# Side-chain chemistry of a minibinder for a dioxygenase beta subunit

A protein surface that mixes charged side chains, hydrophobic patches and exposed loop backbone poses an awkward problem: a binder must cover the nonpolar parts while compensating the polar groups for the water they lose. The site considered here, on the beta subunit of an alphaproteobacterial aromatic-ring-hydroxylating dioxygenase, is such a surface. All structures and binding outcomes below are computed predictions, and none has been measured.

Target sequence: MSKEVAVLPLTAKMVVRSRIESFMAEYVHAIDADRLEEWPNFLTEDAVYRVCTRENYDRGFPLSVMSCRGRGMFHDRISALRTANIYEPHVYCHLVGAVRILESHPRRARAEGNFQVIRTMVDRSMSIYACGRSLDTFSIEGETLKLAERVVILDSRQIDTLLVIPL

Starting minibinder, of 66 residues: GLLFLRKDIATQKLHRILDANGPDARQQFEDLVRDFLAAATEEEMAEAREHVAAMRRQFEEEQRNR

Modelled complex:
Amino acid sequence: MSKEVAVLPLTAKMVVRSRIESFMAEYVHAIDADRLEEWPNFLTEDAVYRVCTRENYDRGFPLSVMSCRGRGMFHDRISALRTANIYEPHVYCHLVGAVRILESHPRRARAEGNFQVIRTMVDRSMSIYACGRSLDTFSIEGETLKLAERVVILDSRQIDTLLVIPL
Amino acid sequence: GLLFLRKDIATQKLHRILDANGPDARQQFEDLVRDFLAAATEEEMAEAREHVAAMRRQFEEEQRNR
Repeated sequence: MSKEVAVLPLTAKMVVRSRIESFMAEYVHAIDADRLEEWPNFLTEDAVYRVCTRENYDRGFPLSVMSCRGRGMFHDRISALRTANIYEPHVYCHLVGAVRILESHPRRARAEGNFQVIRTMVDRSMSIYACGRSLDTFSIEGETLKLAERVVILDSRQIDTLLVIPL
Repeated sequence: GLLFLRKDIATQKLHRILDANGPDARQQFEDLVRDFLAAATEEEMAEAREHVAAMRRQFEEEQRNR
């Protein structure tokens, strides 16, 4: 073995995947439970969060459907949701699909996942609210995982109403 | 503090204009820009104009390809 490869053993890769999947479970359950004030805690202090359309992502256009940088802005967005009365109390259900590990390092990882969000309205009608994939960069410090970057790429730019909840 | 929200709303409106691609798309876009800038304070204006520039680039690119 004359060359050290930065590739982790199979068991280490399984652990990283399991940690990311557990993180995502806590993340989406918090949002679906309307515990939005917890959302900034899932991200690093200087994290970047963007929601963009597939068209804009593929073409490199800078416009985002939602864009936040830094924990102050994450808190400000949730505060605006609660105080500006721009949110209808629908029920949201995130379905998170398979996770692909793109990069794995001792203190960071990158992952990609598919998702969809079902919205149930007060009149009990259900629809697909959002569908797409996320490209995530995780910061890993001991037992703690946090998002340093999340880029959500929406398959449709036809979002019914304003996209107000974080994805 | 609400400029970030108005930027999100404006981008969503731009996308609806582009997807509908009706005969009034350019007028609708210019109306969107006018309304967006009219709501900006003096302190917000630089950021607002940067956002308009980004929206205009996408509008013109998609109109050219149609």

The binder meets the target through its first and third helices. Each candidate is made from, and compared with, the best design so far, and its replacements are carried forward only where stated.

## Glutamine 58 to tyrosine and arginine 66 to glutamine

This candidate's affinity is estimated to be lower than the starting design's. In helix 3, Tyr58 preserves glutamine's hydrogen bond to target Asn56 and packing on Phe61, and also reaches Leu63. Binder residue 66 makes no lasting contact in either form. The cost may lie elsewhere, since binder His15 and Glu62 both disengage from target Arg157.

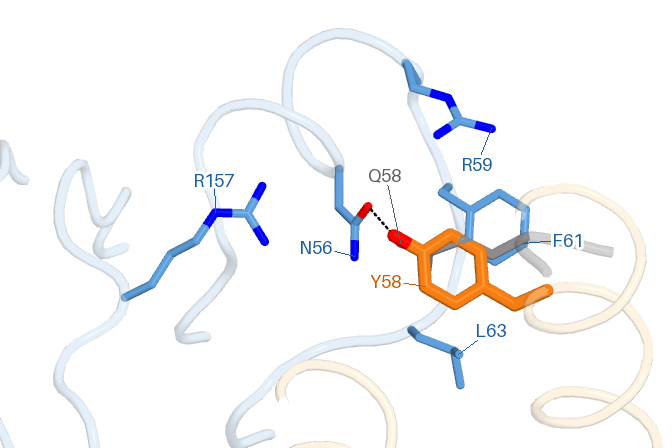
Glutamine 58 to tyrosine near target Asn56, Phe61 and Leu63, with the old side chain gray, the new one orange and target residues blue. Throughout, dashed lines are the polar contacts of just the one model drawn; the text follows the consensus of the predictions, so the two can differ.

## Threonine 11 to tyrosine and histidine 15 to aspartate

These helix 1 replacements are predicted to destabilize the complex greatly. Thr11 originally rests on target Leu63, and His15 on target Arg157. The candidate cannot be placed reliably, so its contacts are unknown and neither replacement can be singled out.

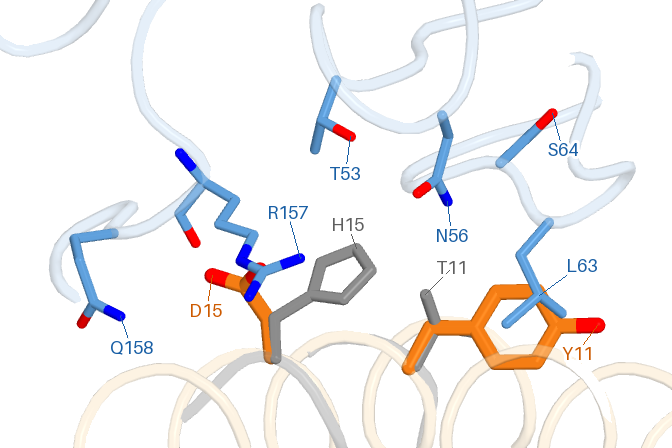
Threonine 11 to tyrosine and histidine 15 to aspartate, superimposed on the earlier pose near target Leu63 and Arg157.

## Glutamine 12 to proline

The proline candidate is one to drop, with far weaker predicted binding. Gln12 hydrogen-bonds to the backbone of target Ile159 and Thr161, whereas the variant finds no dependable placement. Proline cannot donate these bonds and probably also distorts helix 1.

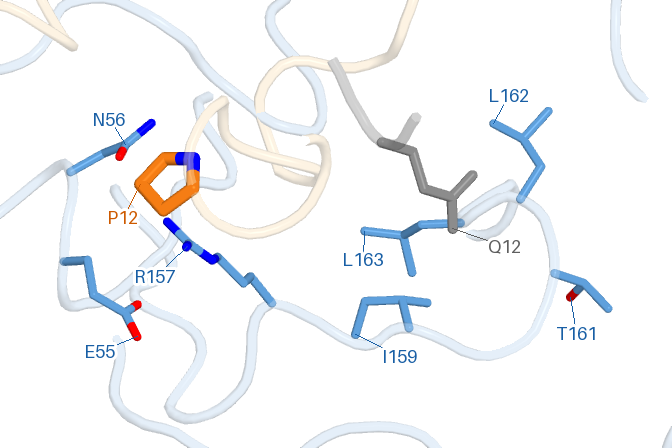
Glutamine 12 to proline, superimposed on the earlier pose near target Ile159 and Thr161.

## Isoleucine 9 to methionine

This replacement seems not to matter for predicted binding. Both side chains lie against target Leu162, which apparently accepts either a branched or a flexible hydrophobic partner from helix 1.

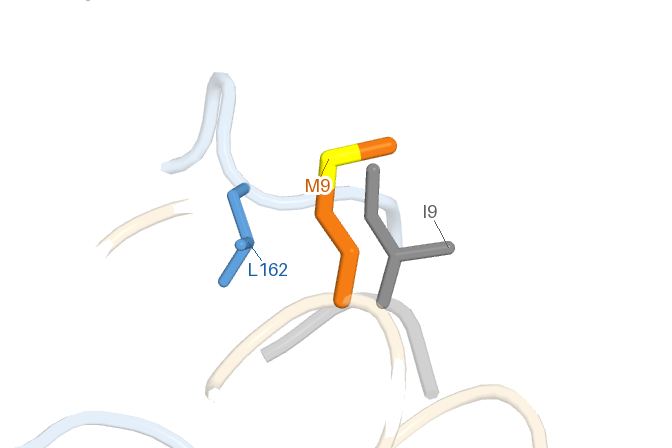
Isoleucine 9 to methionine beside target Leu162.

## Phenylalanine 4 to methionine

Methionine here is likely to be neutral for modelled binding. Near the start of helix 1, Phe4 lies against target Arg77 and Ala80, while Met4 touches target Met73, Asp76 and Arg77. One nonpolar arrangement appears to be traded for an equivalent one.

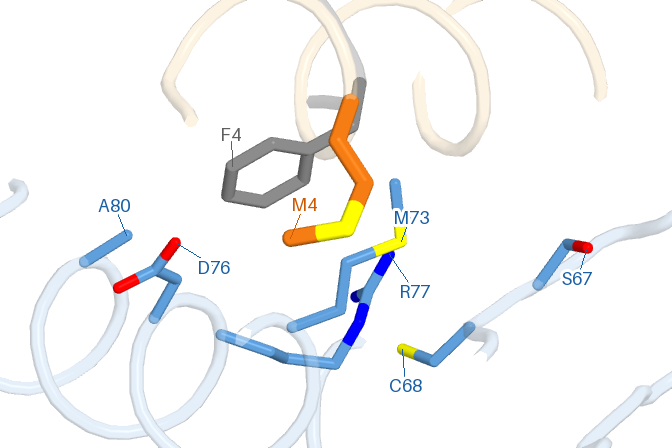
Phenylalanine 4 to methionine among target Met73, Asp76, Arg77 and Ala80.

## Aspartate 8 to glutamate and histidine 15 to asparagine

The estimated affinity stays close to that of the starting design. In helix 1, Glu8 retains the salt bridge to target Arg77 and reaches Val65, Met66 and the backbone of Ser67. Binder Asn15 stays against target Arg157 and adds a hydrogen bond to its backbone. Added contacts evidently do not guarantee a gain.

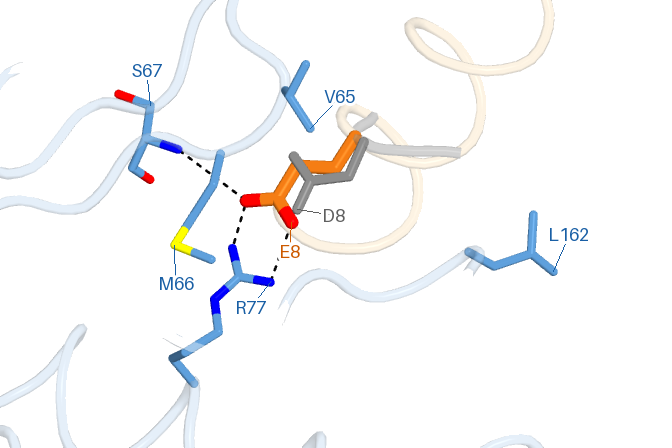
Aspartate 8 to glutamate with target Val65, Met66, Ser67 and Arg77.

## Leucine 5 to glutamine and aspartate 19 to asparagine

Together these helix 1 replacements leave the computed stability about the same. Gln5 gives up leucine's packing on target Ile86 and Leu162 and only grazes Ala80 and Ala84. Binder Asn19 exchanges a salt bridge with target Arg157 for a hydrogen bond and releases target Gln158. The contacts do not explain why these losses are tolerated.

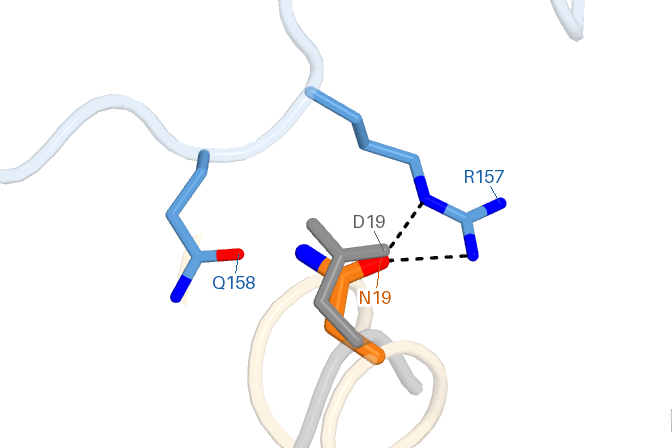
Aspartate 19 to asparagine beside target Arg157 and Gln158.

## Phenylalanine 4 to histidine

This candidate is kept: it is predicted to bind far better and becomes the best design so far. Where phenylalanine lay on target Arg77 and Ala80, histidine sits against Met73 and Asp76 and hydrogen-bonds to the latter. Binder Leu5 now leans on target Arg77, and binder Asp8 on target Val65 and Met66. Methionine reached the same neighborhood without benefit, which suggests that the imidazole's hydrogen bond makes the difference.

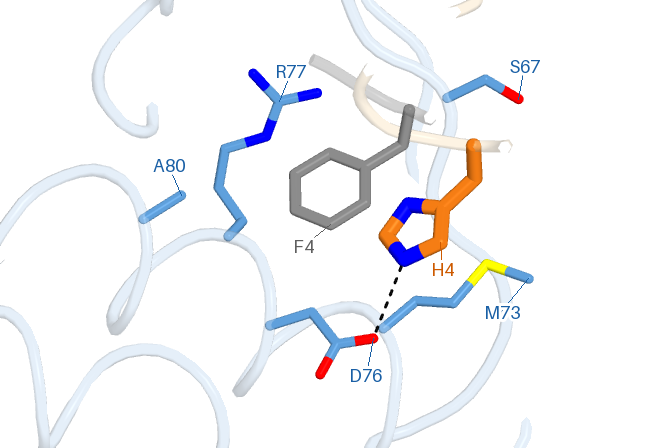
Phenylalanine 4 to histidine among target Met73, Asp76, Arg77 and Ala80.

## Leucine 14 to phenylalanine and aspartate 19 to tyrosine

This pair seems to hurt predicted binding. In helix 1, Phe14 settles on target Leu63, which leucine only brushed. Tyr19 hydrogen-bonds to target Glu55 and still touches Arg157, but without aspartate's salt bridge. Binder Thr11 also leaves target Leu63, so the larger rings may disturb more than they add.

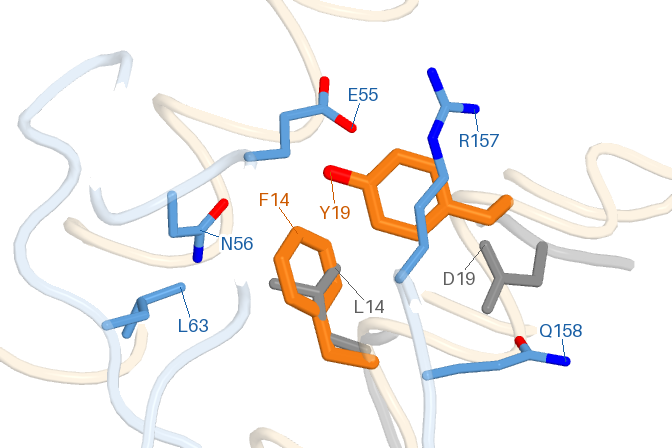
Leucine 14 to phenylalanine and aspartate 19 to tyrosine near target Glu55, Leu63 and Arg157.

## Aspartate 19 to histidine

Histidine here is likely a setback for modelled binding. It scarcely reaches target Arg157, with which aspartate formed a salt bridge. Since asparagine was tolerated in an earlier pair, the preference may be for a small polar partner to this arginine, charged or not.

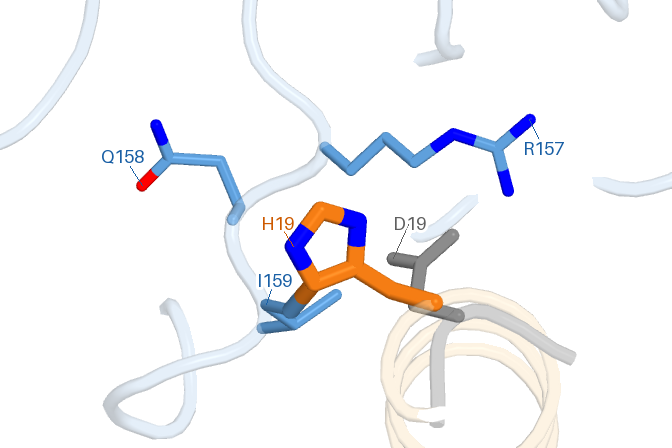
Aspartate 19 to histidine near target Arg157, Gln158 and Ile159.

## Leucine 5 to glutamate

Affinity is estimated to fall far below that of the best design so far. Leu5 rested on target Arg77, but Glu5 finds no stable partner. Binder His4 loses its hold on target Asp76, and binder Asp8 its salt bridge with target Arg77. An extra carboxylate near these acidic groups plausibly upsets the whole network.

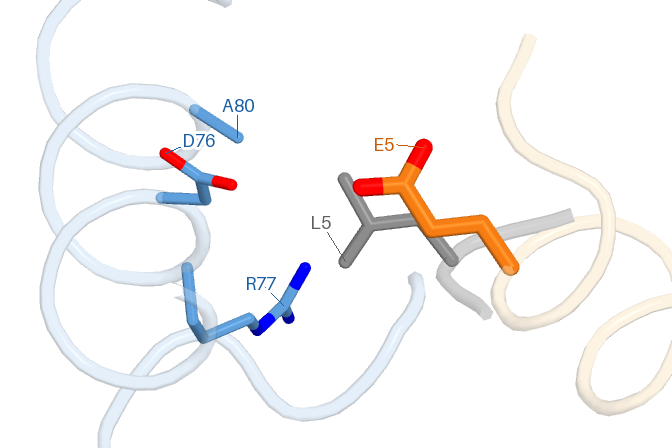
Leucine 5 to glutamate near target Asp76, Arg77 and Ala80.

## Glycine 1 to serine

The predicted stability of the complex is essentially unchanged. Glycine at the binder's amino terminus makes no persistent contact, and serine merely skims target Asp76, presumably too lightly to matter.

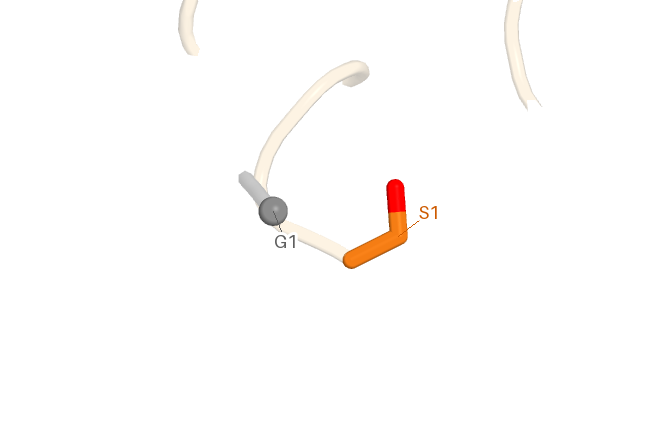
Glycine 1 to serine, with no target residue near enough to be drawn.

## Histidine 15 to phenylalanine and glutamine 63 to methionine

This candidate is expected to bind better, and both replacements join His4 in the best design so far. His15 had come to hydrogen-bond with target Asn56 while touching Arg157. Phenylalanine forgoes that bond but spreads across target Thr53, Val65 and Arg157, whose aliphatic portions suit a nonpolar ring. Binder residue 63, in helix 3, has no regular contact before or after, so Phe15 is the likelier contributor, although no candidate isolates it.

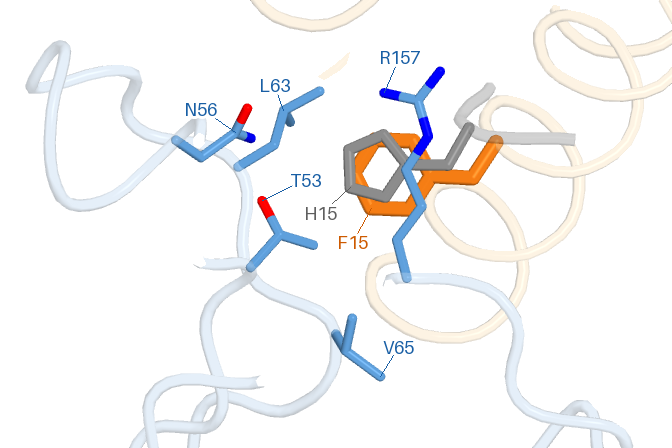
Histidine 15 to phenylalanine among target Thr53, Asn56, Val65 and Arg157.

## Histidine 4 to tyrosine and phenylalanine 15 to leucine

These replacements seem to hurt predicted binding severely. Tyr4 keeps contact with target Met73 but loses Asp76, hydrogen bond included. Leu15 retains target Arg157 but no longer covers Thr53 or Val65. Either loss, or both, could be responsible.

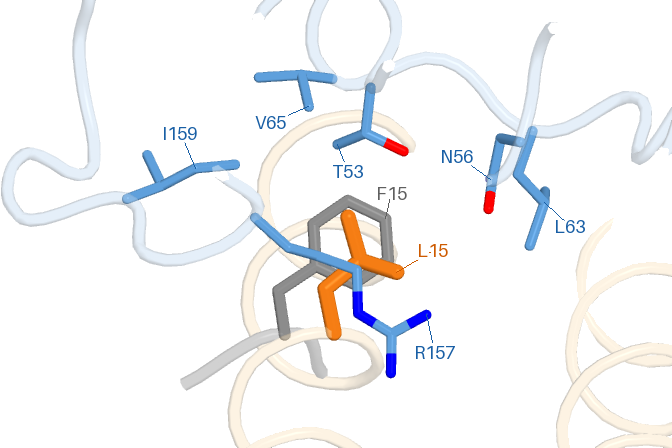
Phenylalanine 15 to leucine near target Thr53, Val65 and Arg157.

## Threonine 11 to isoleucine

Isoleucine is likely a step backward in computed binding. It maintains threonine's contact with target Leu63 and adds Ser64, so the contacts offer no explanation.

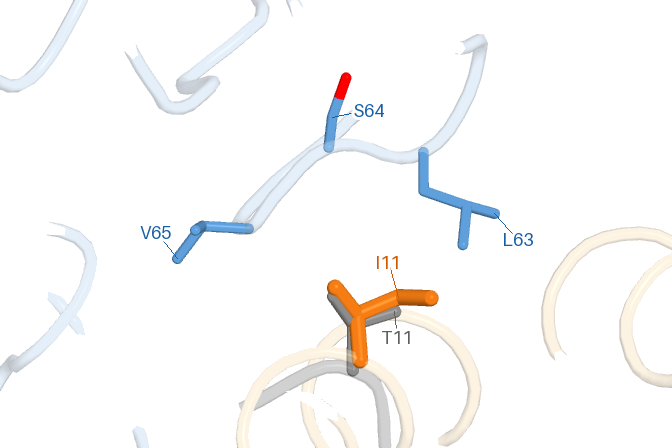
Threonine 11 to isoleucine beside target Leu63, Ser64 and Val65.

## Leucine 5 to glutamine and glutamate 61 to aspartate

The estimated affinity is lower than that of the best design so far. In helix 3, Asp61 preserves glutamate's salt bridge to target Arg59 and touches Phe61. Gln5 trades leucine's packing on target Asp76 and Arg77 for a hydrogen bond to the Asp76 backbone, and binder Asp8 loses its salt bridge to Arg77. Glutamine was tolerated alongside Phe4, so leucine may matter chiefly once His4 is present, though the paired replacements leave this uncertain.

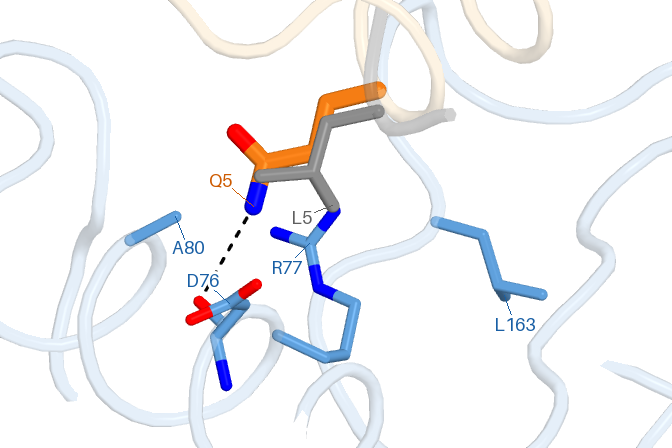
Leucine 5 to glutamine near target Asp76, Arg77 and Ala80.

## Glutamate 62 to lysine

This charge reversal in helix 3 leaves the modelled stability much as it was. Glu62 pairs with target Arg157 but lies near the like charge of Glu55. Lysine pairs with target Glu55 instead, while binder Phe15 slips off Arg157, and the changes appear to cancel.

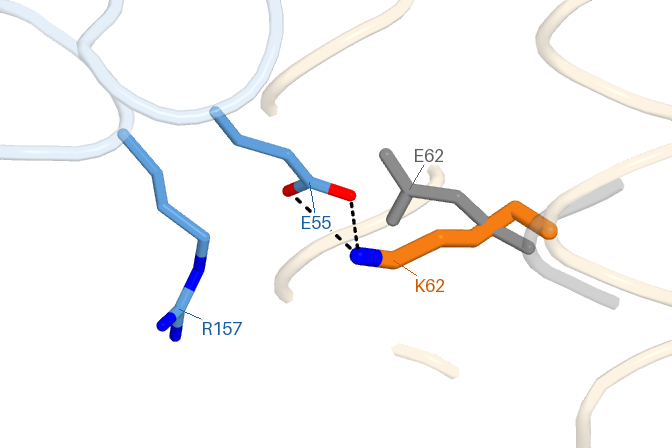
Glutamate 62 to lysine with target Glu55 and Arg157.

## What the target asks of a binder

The best design overall carries phenylalanine 4 to histidine, histidine 15 to phenylalanine and glutamine 63 to methionine. It is predicted to bind far better than the starting design, through a confidently modelled interface.

Final sequence: GLLHLRKDIATQKLFRILDANGPDARQQFEDLVRDFLAAATEEEMAEAREHVAAMRRQFEEEMRNR

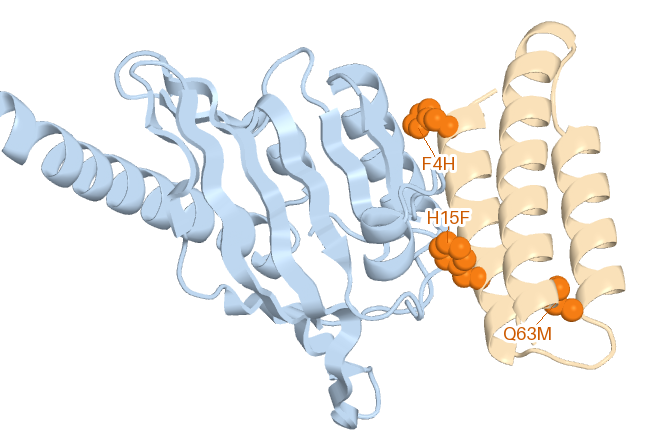
The final complex, with the target pale blue, the binder pale orange and side chains that differ from the start as orange spheres.

The predictions favor an interface carried mainly by helix 1. The clearest preference is for histidine at position 4, hydrogen-bonded to target Asp76, supported by leucine at 5 and an acidic residue at 8 facing target Arg77. Further along, they favor a hydrophobic residue at 9 against target Leu162, threonine at 11 against target Leu63, and glutamine at 12 bonding to the target's loop backbone, as the unvaried Arg16 also does. Position 15 probably benefits from phenylalanine over target Thr53 and Val65, and position 19 from a small polar partner for target Arg157. In helix 3, Gln58 and Glu61 engage target Asn56 and Arg59 respectively, while position 62 accepts either charge.

The predictions disfavor proline at binder position 12, glutamate at 5, isoleucine at 11 and, apparently, aromatic rings at 19. Larger side chains that merely touch more of the target bring no dependable predicted gain, and are best avoided where they displace existing polar pairings.